The target was a PadR family DNA-binding transcriptional regulator from Bacillales.

Target sequence: MKEMLPLTEAFYYILIVLYTEPSHGYGIMQDTEKRSGGRVKIGAGTLYTALNTLLNKGLIELYPVPEGTDARRKMYAITEMGKQVVEAEVARLEELVQVGRQALITNKR

Starting minibinder sequence: MSKEELRRRLREASKELKKNPKNKKAAREFLRLSKEYLKKIKGNLDEFLSFLFEEDLGIEFEEDSFYDFMDILDDFEDDENQ

Predicted starting complex, target first:
Amino acid sequence: MKEMLPLTEAFYYILIVLYTEPSHGYGIMQDTEKRSGGRVKIGAGTLYTALNTLLNKGLIELYPVPEGTDARRKMYAITEMGKQVVEAEVARLEELVQVGRQALITNKR
Amino acid sequence: MSKEELRRRLREASKELKKNPKNKKAAREFLRLSKEYLKKIKGNLDEFLSFLFEEDLGIEFEEDSFYDFMDILDDFEDDENQ
Repeated sequence: MKEMLPLTEAFYYILIVLYTEPSHGYGIMQDTEKRSGGRVKIGAGTLYTALNTLLNKGLIELYPVPEGTDARRKMYAITEMGKQVVEAEVARLEELVQVGRQALITNKR
Repeated sequence: MSKEELRRRLREASKELKKNPKNKKAAREFLRLSKEYLKKIKGNLDEFLSFLFEEDLGIEFEEDSFYDFMDILDDFEDDENQ
């Protein structure tokens, strides 16, 4: 689990999007841009590679869609391991923020 | 068309898509050139994706073109061992 940290920014946003609900590739790309206020724009090639890596690591999985749904729209869902990795990354970032803020406050006071 | 010329044209099409992701002509050109390039390198998807990453070809597509691109990648991933 911790050996998968830190996450790249792309992995982080993909997992955050899927943490809330299953989604398809285009939706992940759009939600990432929205959540980052336009700063993070994952290109289609990068997204393809990232999704395959996350699948291979077992952090996400293909989510079943009804027969007759557009097959081009693969759906993804976060796995239990993926949820644990996101939660660990958030905890790691919280520690970094708290330590950093304390240092900045101490030097000003 | 040579590999190098295909790479050059892919860079040009990507530049146009970065300026205007709704440019359907540029999107079709990028998709067409991607197929040609992948055929030229015998479906070596790792080489293609490495090229996109190294050159920072962050491709912004409208939704239909996005899935057409993903289909191209999936087709060559399935055909890689033929």

All structures and binding effects described here were computed rather than measured, and may be mistaken.

The first step changed the binder's Y to I at position 67, D to E at 68 and F to M at 69, all in helix 4. Y67 had hydrogen-bonded to the target's H24 and Y26 backbone, D68 had paired with its R72, and F69 had rested on its A44. The variant was predicted to bind much more weakly, so the starting design remained the baseline. No reliable complex emerged, perhaps partly because an isoleucine side chain cannot form hydrogen bonds.

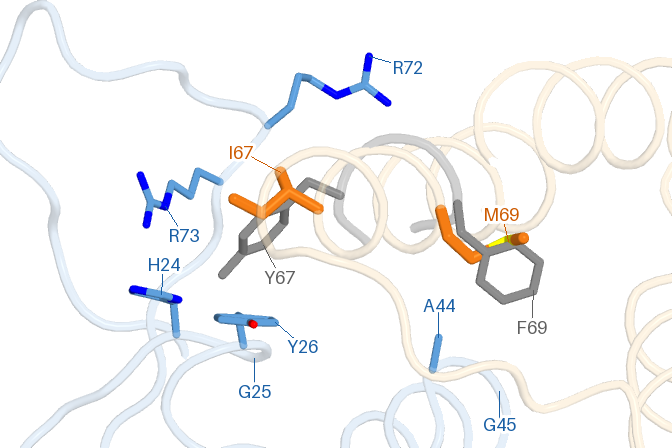
Y to I at 67 and F to M at 69 near target H24, Y26, A44 and R72, with old side chains gray, new ones orange and target residues blue. Throughout, dashed lines are the polar contacts of just the one model drawn; a bond that most other predictions lack is treated as absent in the text.

The second step substituted E to I at position 62, F to V at 66 and L to V at 73. F66 had nestled among the target's G25, Y26, M29, A44 and L47, while E62 had grazed its Y26 and L73 had met its Y48. This ranked far worse and gave no dependable pose. Valine may have been too short to fill either helical site.

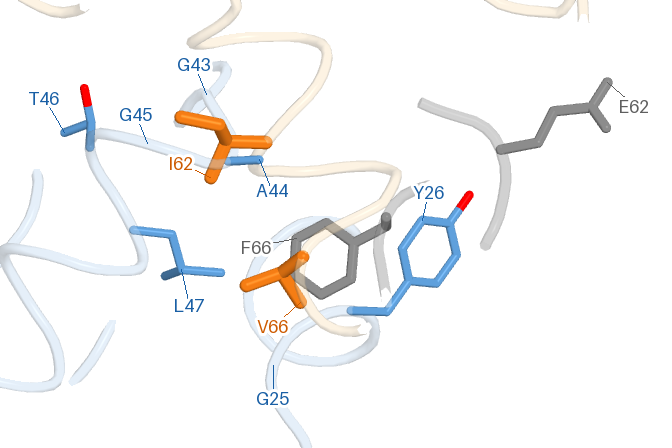
F to V at 66 and E to I at 62, overlaid on the baseline pose near target Y26, A44 and L47.

Next came I to W at position 59, F to I at 66 and M to F at 70. Flanking the patch under F66, I59 had brushed the target's A44, and M70 had covered its A44, L47 and Y48. The set was predicted to be severely damaging. W59 reached target G43 and F70 kept methionine's partners, but I66 held only target Y26 and M29, suggesting that a β-branched residue fitted poorly there.

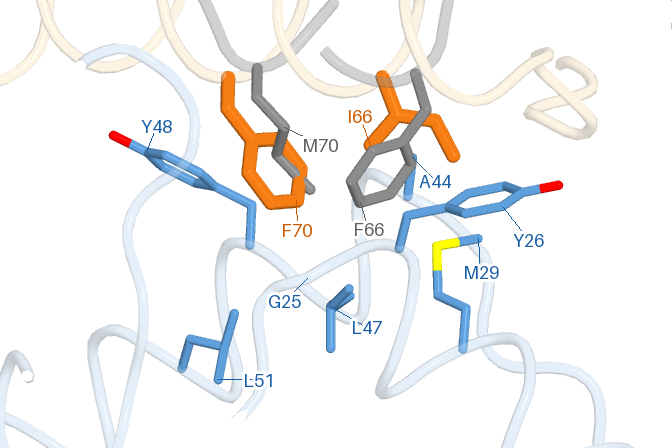
F to I at 66 and M to F at 70 beside target Y26, M29, L47 and Y48.

The fourth step made E to M at position 63, Y to E at 67 and D to T at 71. E63 had formed a salt bridge with the target's R73, Y67 had lain against its Y26, R72 and R73, and D71 against R72. Binding was predicted to diminish. E67 found backbone hydrogen bonds at target G25 and Y26, but the salt bridges from binder positions 63 and 68 disappeared, which plausibly outweighed them.

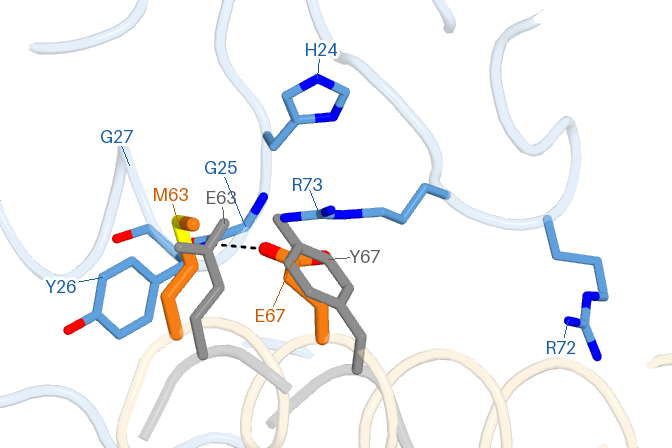
Y to E at 67 and E to M at 63 with target G25, Y26, R72 and R73.

The fifth step combined L to M at position 45, E to V at 62 and E to L at 77. L45 and E62 had been marginal contacts, whereas E77 had hydrogen-bonded to the target's Y48. The design ranked worse. L77 leaned on that tyrosine instead, possibly a poor exchange for the polar bond, and M45 made no lasting contact.

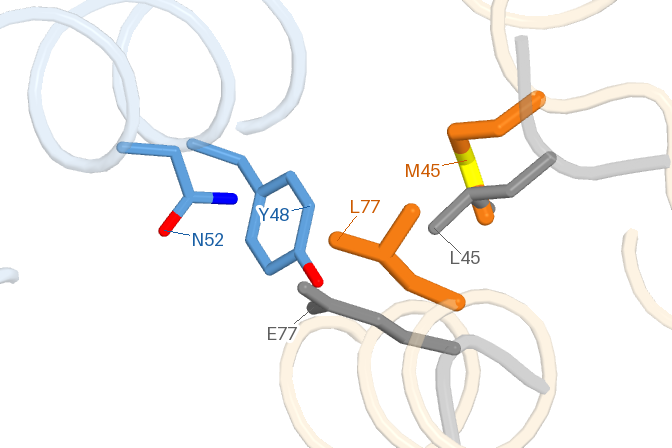
E to L at 77 and L to M at 45 near target Y48 and N52.

L to F at position 45 was then paired with D to E at 74. L45 had skimmed the target's Y48, while D74 had hydrogen-bonded to it and formed a salt bridge with target K74. The pair was predicted to be damaging, though with some doubt. E74 kept the salt bridge but lost the hydrogen bond, as though the extra methylene misplaced the carboxylate.

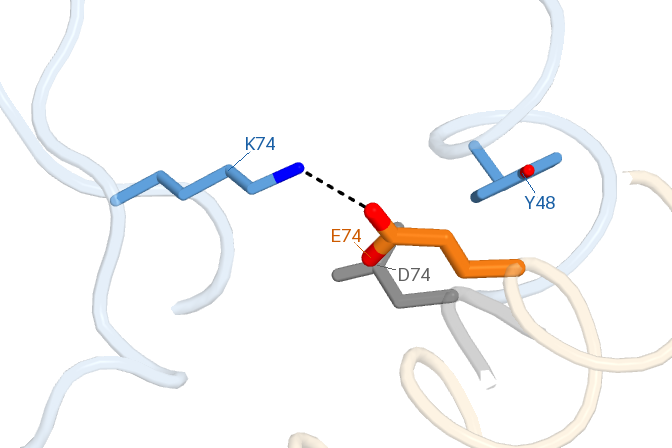
D to E at 74 with target Y48 and K74.

The seventh step introduced F to Q at position 61, a loop residue resting on the target's A44, and Y to H at 67, which had hydrogen-bonded to its H24 and Y26. The result was predicted to bind worse. Q61 left A44, and H67 retained packing without either hydrogen bond; either loss could have been responsible.

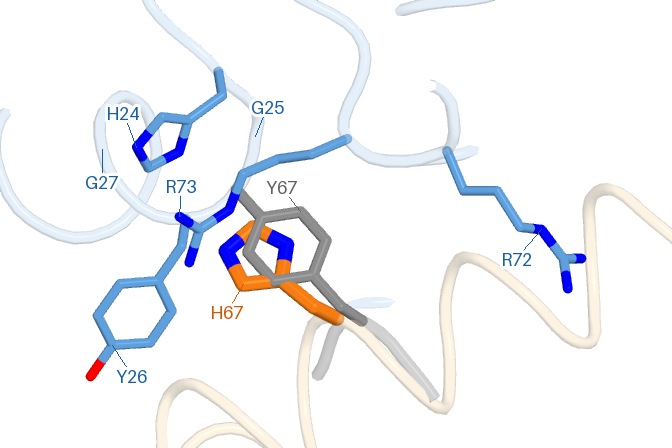
Y to H at 67 among target H24, Y26, R72 and R73.

The eighth step comprised D to I at position 56, E to K at 77 and D to E at 78. Only E77 had engaged the target steadily, through Y48. This variant ranked worse. K77 merely brushed target Y48 and N52, and the binder's M70 slipped off target L47, although these changes did not single out a cause.

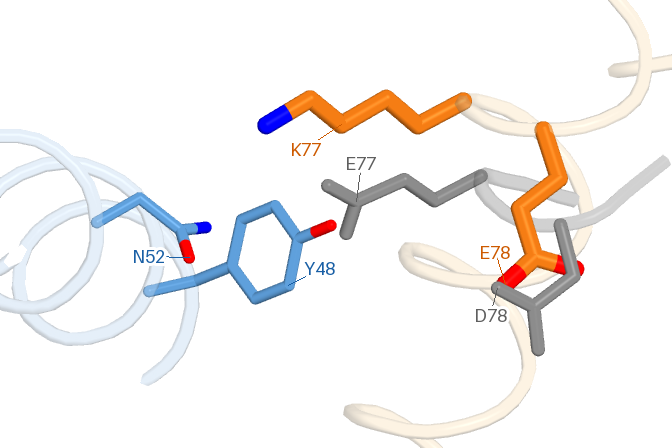
E to K at 77 and D to E at 78 near target Y48 and N52.

The ninth step changed F to L at position 61, E to L at 62 and D to N at 74. F61 had contacted the target's A44, E62 had grazed its Y26, and D74 had linked its Y48 and K74. Weaker binding was predicted. All three new residues made only faint contact, and neutral asparagine could not sustain the salt bridge, a likely cost.

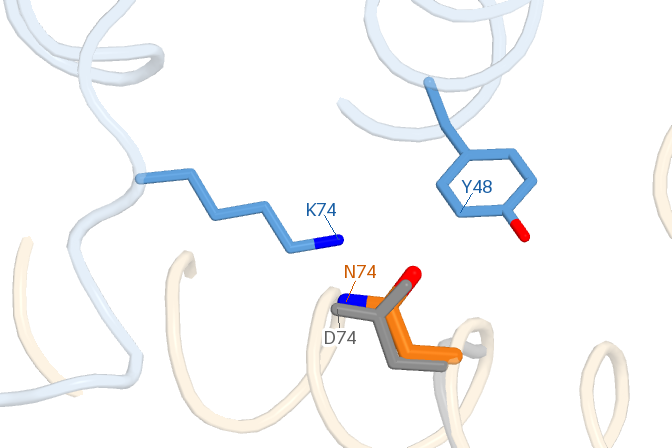
D to N at 74 beside target Y48 and K74.

The tenth step made F to I at position 53, D to E at 71 and L to M at 73. F53, in helix 3, had lacked a stable partner, while D71 and L73 had touched the target's R72 and Y48, respectively. The design was predicted to bind more tightly and became the baseline. E71 and M73 kept those partners, I53 settled onto target G45 and T46, and the binder's F69 also reached G45, although its M70 left target A44 and L47. Closer coverage of the backbone exposed at glycine may have helped, but no substitution was tested alone.

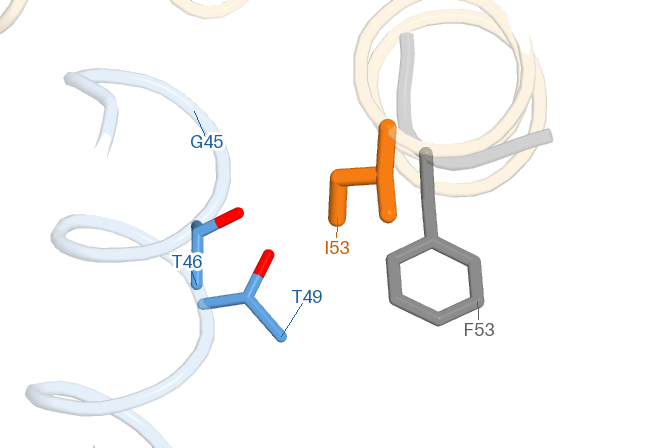
F to I at 53 with target G45, T46 and T49.

There followed I to L at position 53, G to S at 58 and D to Y at 68. I53 had covered the target's G45 and T46, G58 had lain near its G43, and D68 had paired with its R72. These were predicted to diminish binding. None of the replacements held a steady contact, suggesting that isoleucine's shape, the acidic charge or both had been useful.

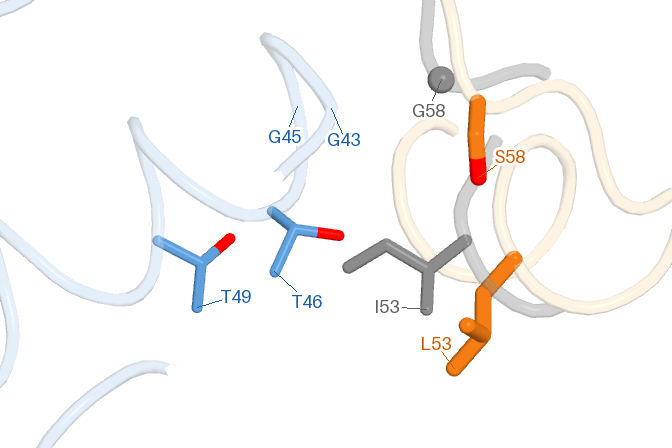
I to L at 53 and G to S at 58 near target G43, G45 and T46.

The twelfth step substituted F to L at position 66 and Y to Q at 67. F66 had occupied the target patch around M29, and Y67 had bonded to the target's Y26 backbone while contacting its R72 and R73. The pair was predicted to be advantageous and was carried forward. L66 kept all of phenylalanine's partners except G25. Q67 hydrogen-bonded to the backbone of target R72, which now engaged the binder's E71 and D75 and released D64 and D68. Neither aromatic ring appeared essential, provided the patch stayed covered and polar partners were found.

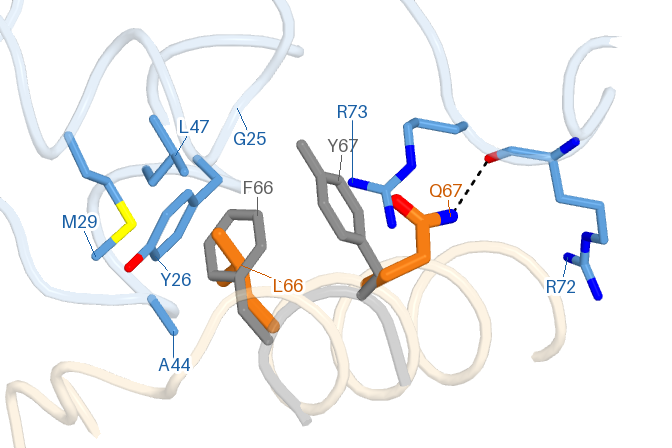
F to L at 66 and Y to Q at 67 with target Y26, M29, L47, R72 and R73.

F to W at position 61 was next combined with L to K at 66. Both old residues had touched the target's A44, and L66 also its Y26, M29 and L47. The variant ranked far worse and could not be placed reliably. Burying a charge in that nonpolar patch was probably costly, and tryptophan may have added crowding.

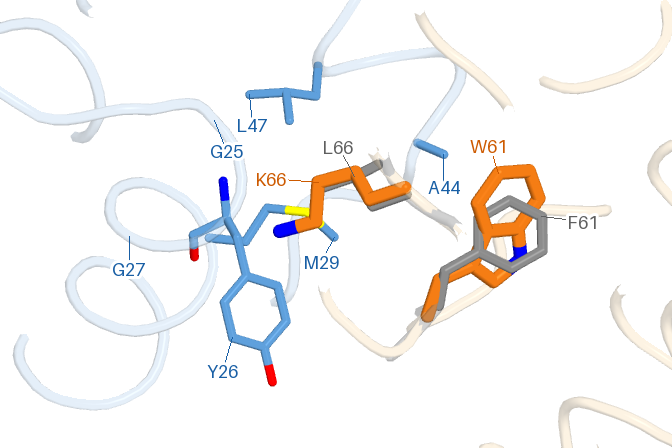
L to K at 66 and F to W at 61, overlaid on the baseline pose near target Y26, M29, A44 and L47.

The fourteenth step made G to N at position 58, E to A at 60 and E to K at 77. G58 and E77 had only grazed the target's G43 and Y48, respectively, and E60 had sat near its like-charged E33. Predicted to boost binding, all three entered the baseline. N58 hydrogen-bonded to the backbone of target A44, G45 and T46 and to the T46 side chain, while A60 and K77 made only light contact. Asparagine plausibly satisfied backbone groups exposed at the start of that helix, and alanine may have relieved repulsion.

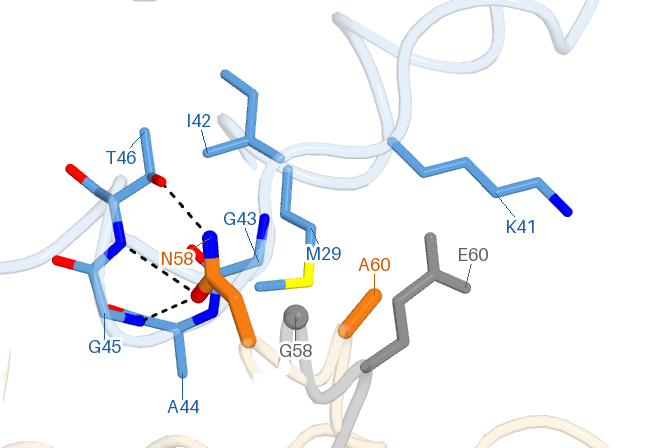
G to N at 58 and E to A at 60 beside target M29, G43, A44, G45 and T46.

The fifteenth step changed N to S at position 58, D to R at 64 and M to I at 70. N58 had bonded to target residues A44 through T46, D64 no longer had a steady partner, and M70 had rested on target Y48. Much weaker binding was predicted, with no trustworthy pose. Serine was perhaps too short to reproduce the bonds, and arginine may have been repelled by the target's basic loop.

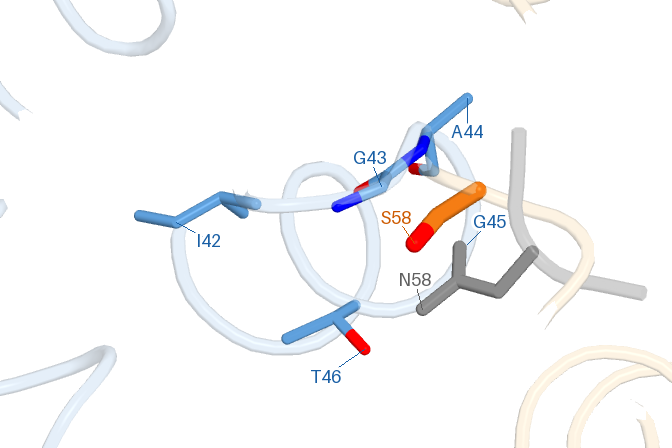
N to S at 58, overlaid on the baseline pose near target G43, A44, G45 and T46.

The sixteenth step paired E to N at position 63 with D to W at 64. Unlike the unengaged D64, E63 had lain on the target's Y26 and formed a salt bridge with its R73. The pair was predicted to be highly damaging. No convincing complex was obtained, conceivably owing to the lost charges or the added bulk.

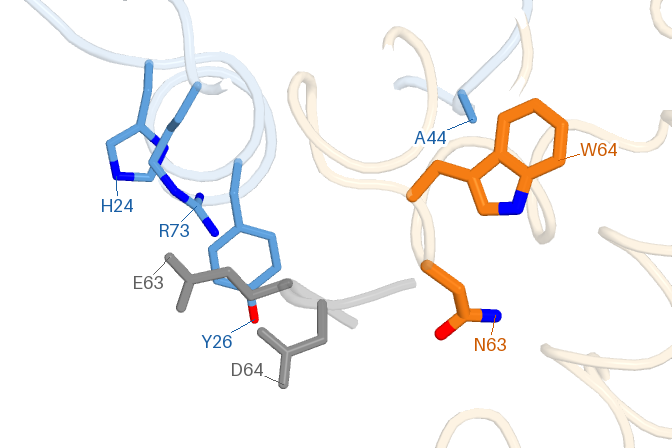
E to N at 63 and D to W at 64, overlaid on the baseline pose near target Y26 and R73.

Then came I to N at position 59, E to L at 62 and M to V at 73. I59 had shared a main-chain hydrogen bond with the target's A44, E62 had skimmed its Y26, and M73 had pressed on its Y48. The design ranked far worse, and its placement was uncertain. Valine may have fallen short of Y48, or asparagine may have reshaped the binder's loop.

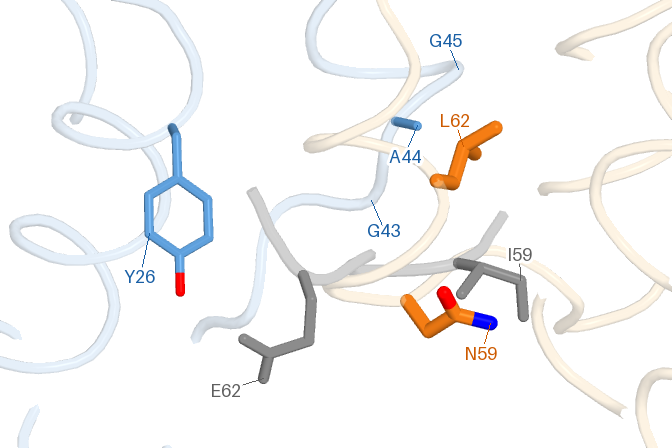
I to N at 59 and E to L at 62, overlaid on the baseline pose near target Y26, G43 and A44.

The eighteenth step made E to M at position 63, the salt-bridge partner of the target's R73, and M to L at 73, which had contacted its Y48. The variant was predicted to bind far worse. Both replacements still packed against the target, but the salt bridge vanished, and the binder's I53 and N58 lost their packing against target G45. The missing charge and a shifted fit could both have contributed.

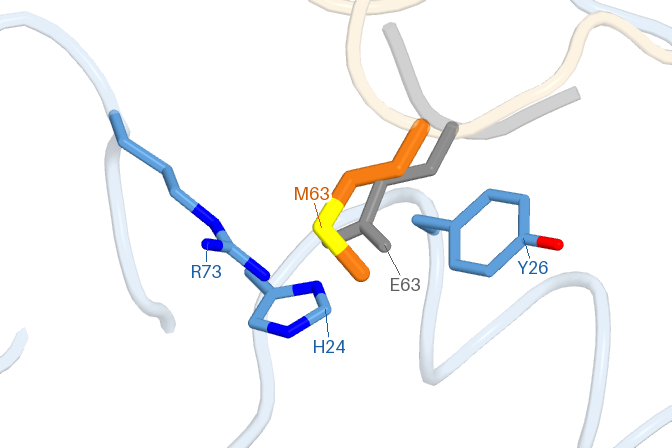
E to M at 63 with target H24, Y26 and R73.

The best design was that of the fourteenth step, which ranked far better than the start and had a confidently predicted interface. It carried I53, N58, A60, L66, Q67, E71, M73 and K77.

Final sequence: MSKEELRRRLREASKELKKNPKNKKAAREFLRLSKEYLKKIKGNLDEFLSFLIEEDLNIAFEEDSLQDFMEIMDDFKDDENQ

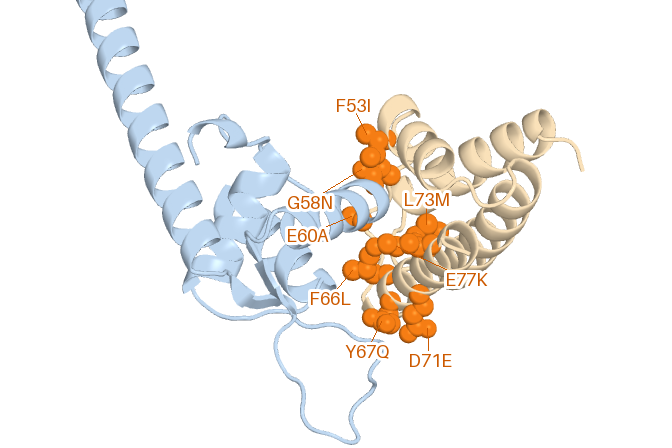
The final complex, with the target pale blue, the binder pale orange and side chains differing from the start as orange spheres.

Overall, the predictions favored a nonpolar center with well-placed polar groups around it. Leucine at binder position 66 covered the target's Y26, M29, A44 and L47, while the binder's I53, F61 and F69 enclosed target A44 through T46, where its N58 supplied hydrogen bonds. The target's Y48 was met by the binder's hydrophobic L49, M70 and M73 and by a short carboxylate at 74, which also paired with target K74. The target's R72 and R73 suited acids at binder positions 63, 71 and 75 and a hydrogen-bonding glutamine at 67, whereas a neutral residue at 60 avoided repulsion from target E33. Because substitutions were made in groups, these individual preferences remained inferences. With that caveat, the predictions disfavored charged or β-branched residues at binder position 66, valine at 73, serine at 58, replacement of F61, and removal of the acid at 63 or 74.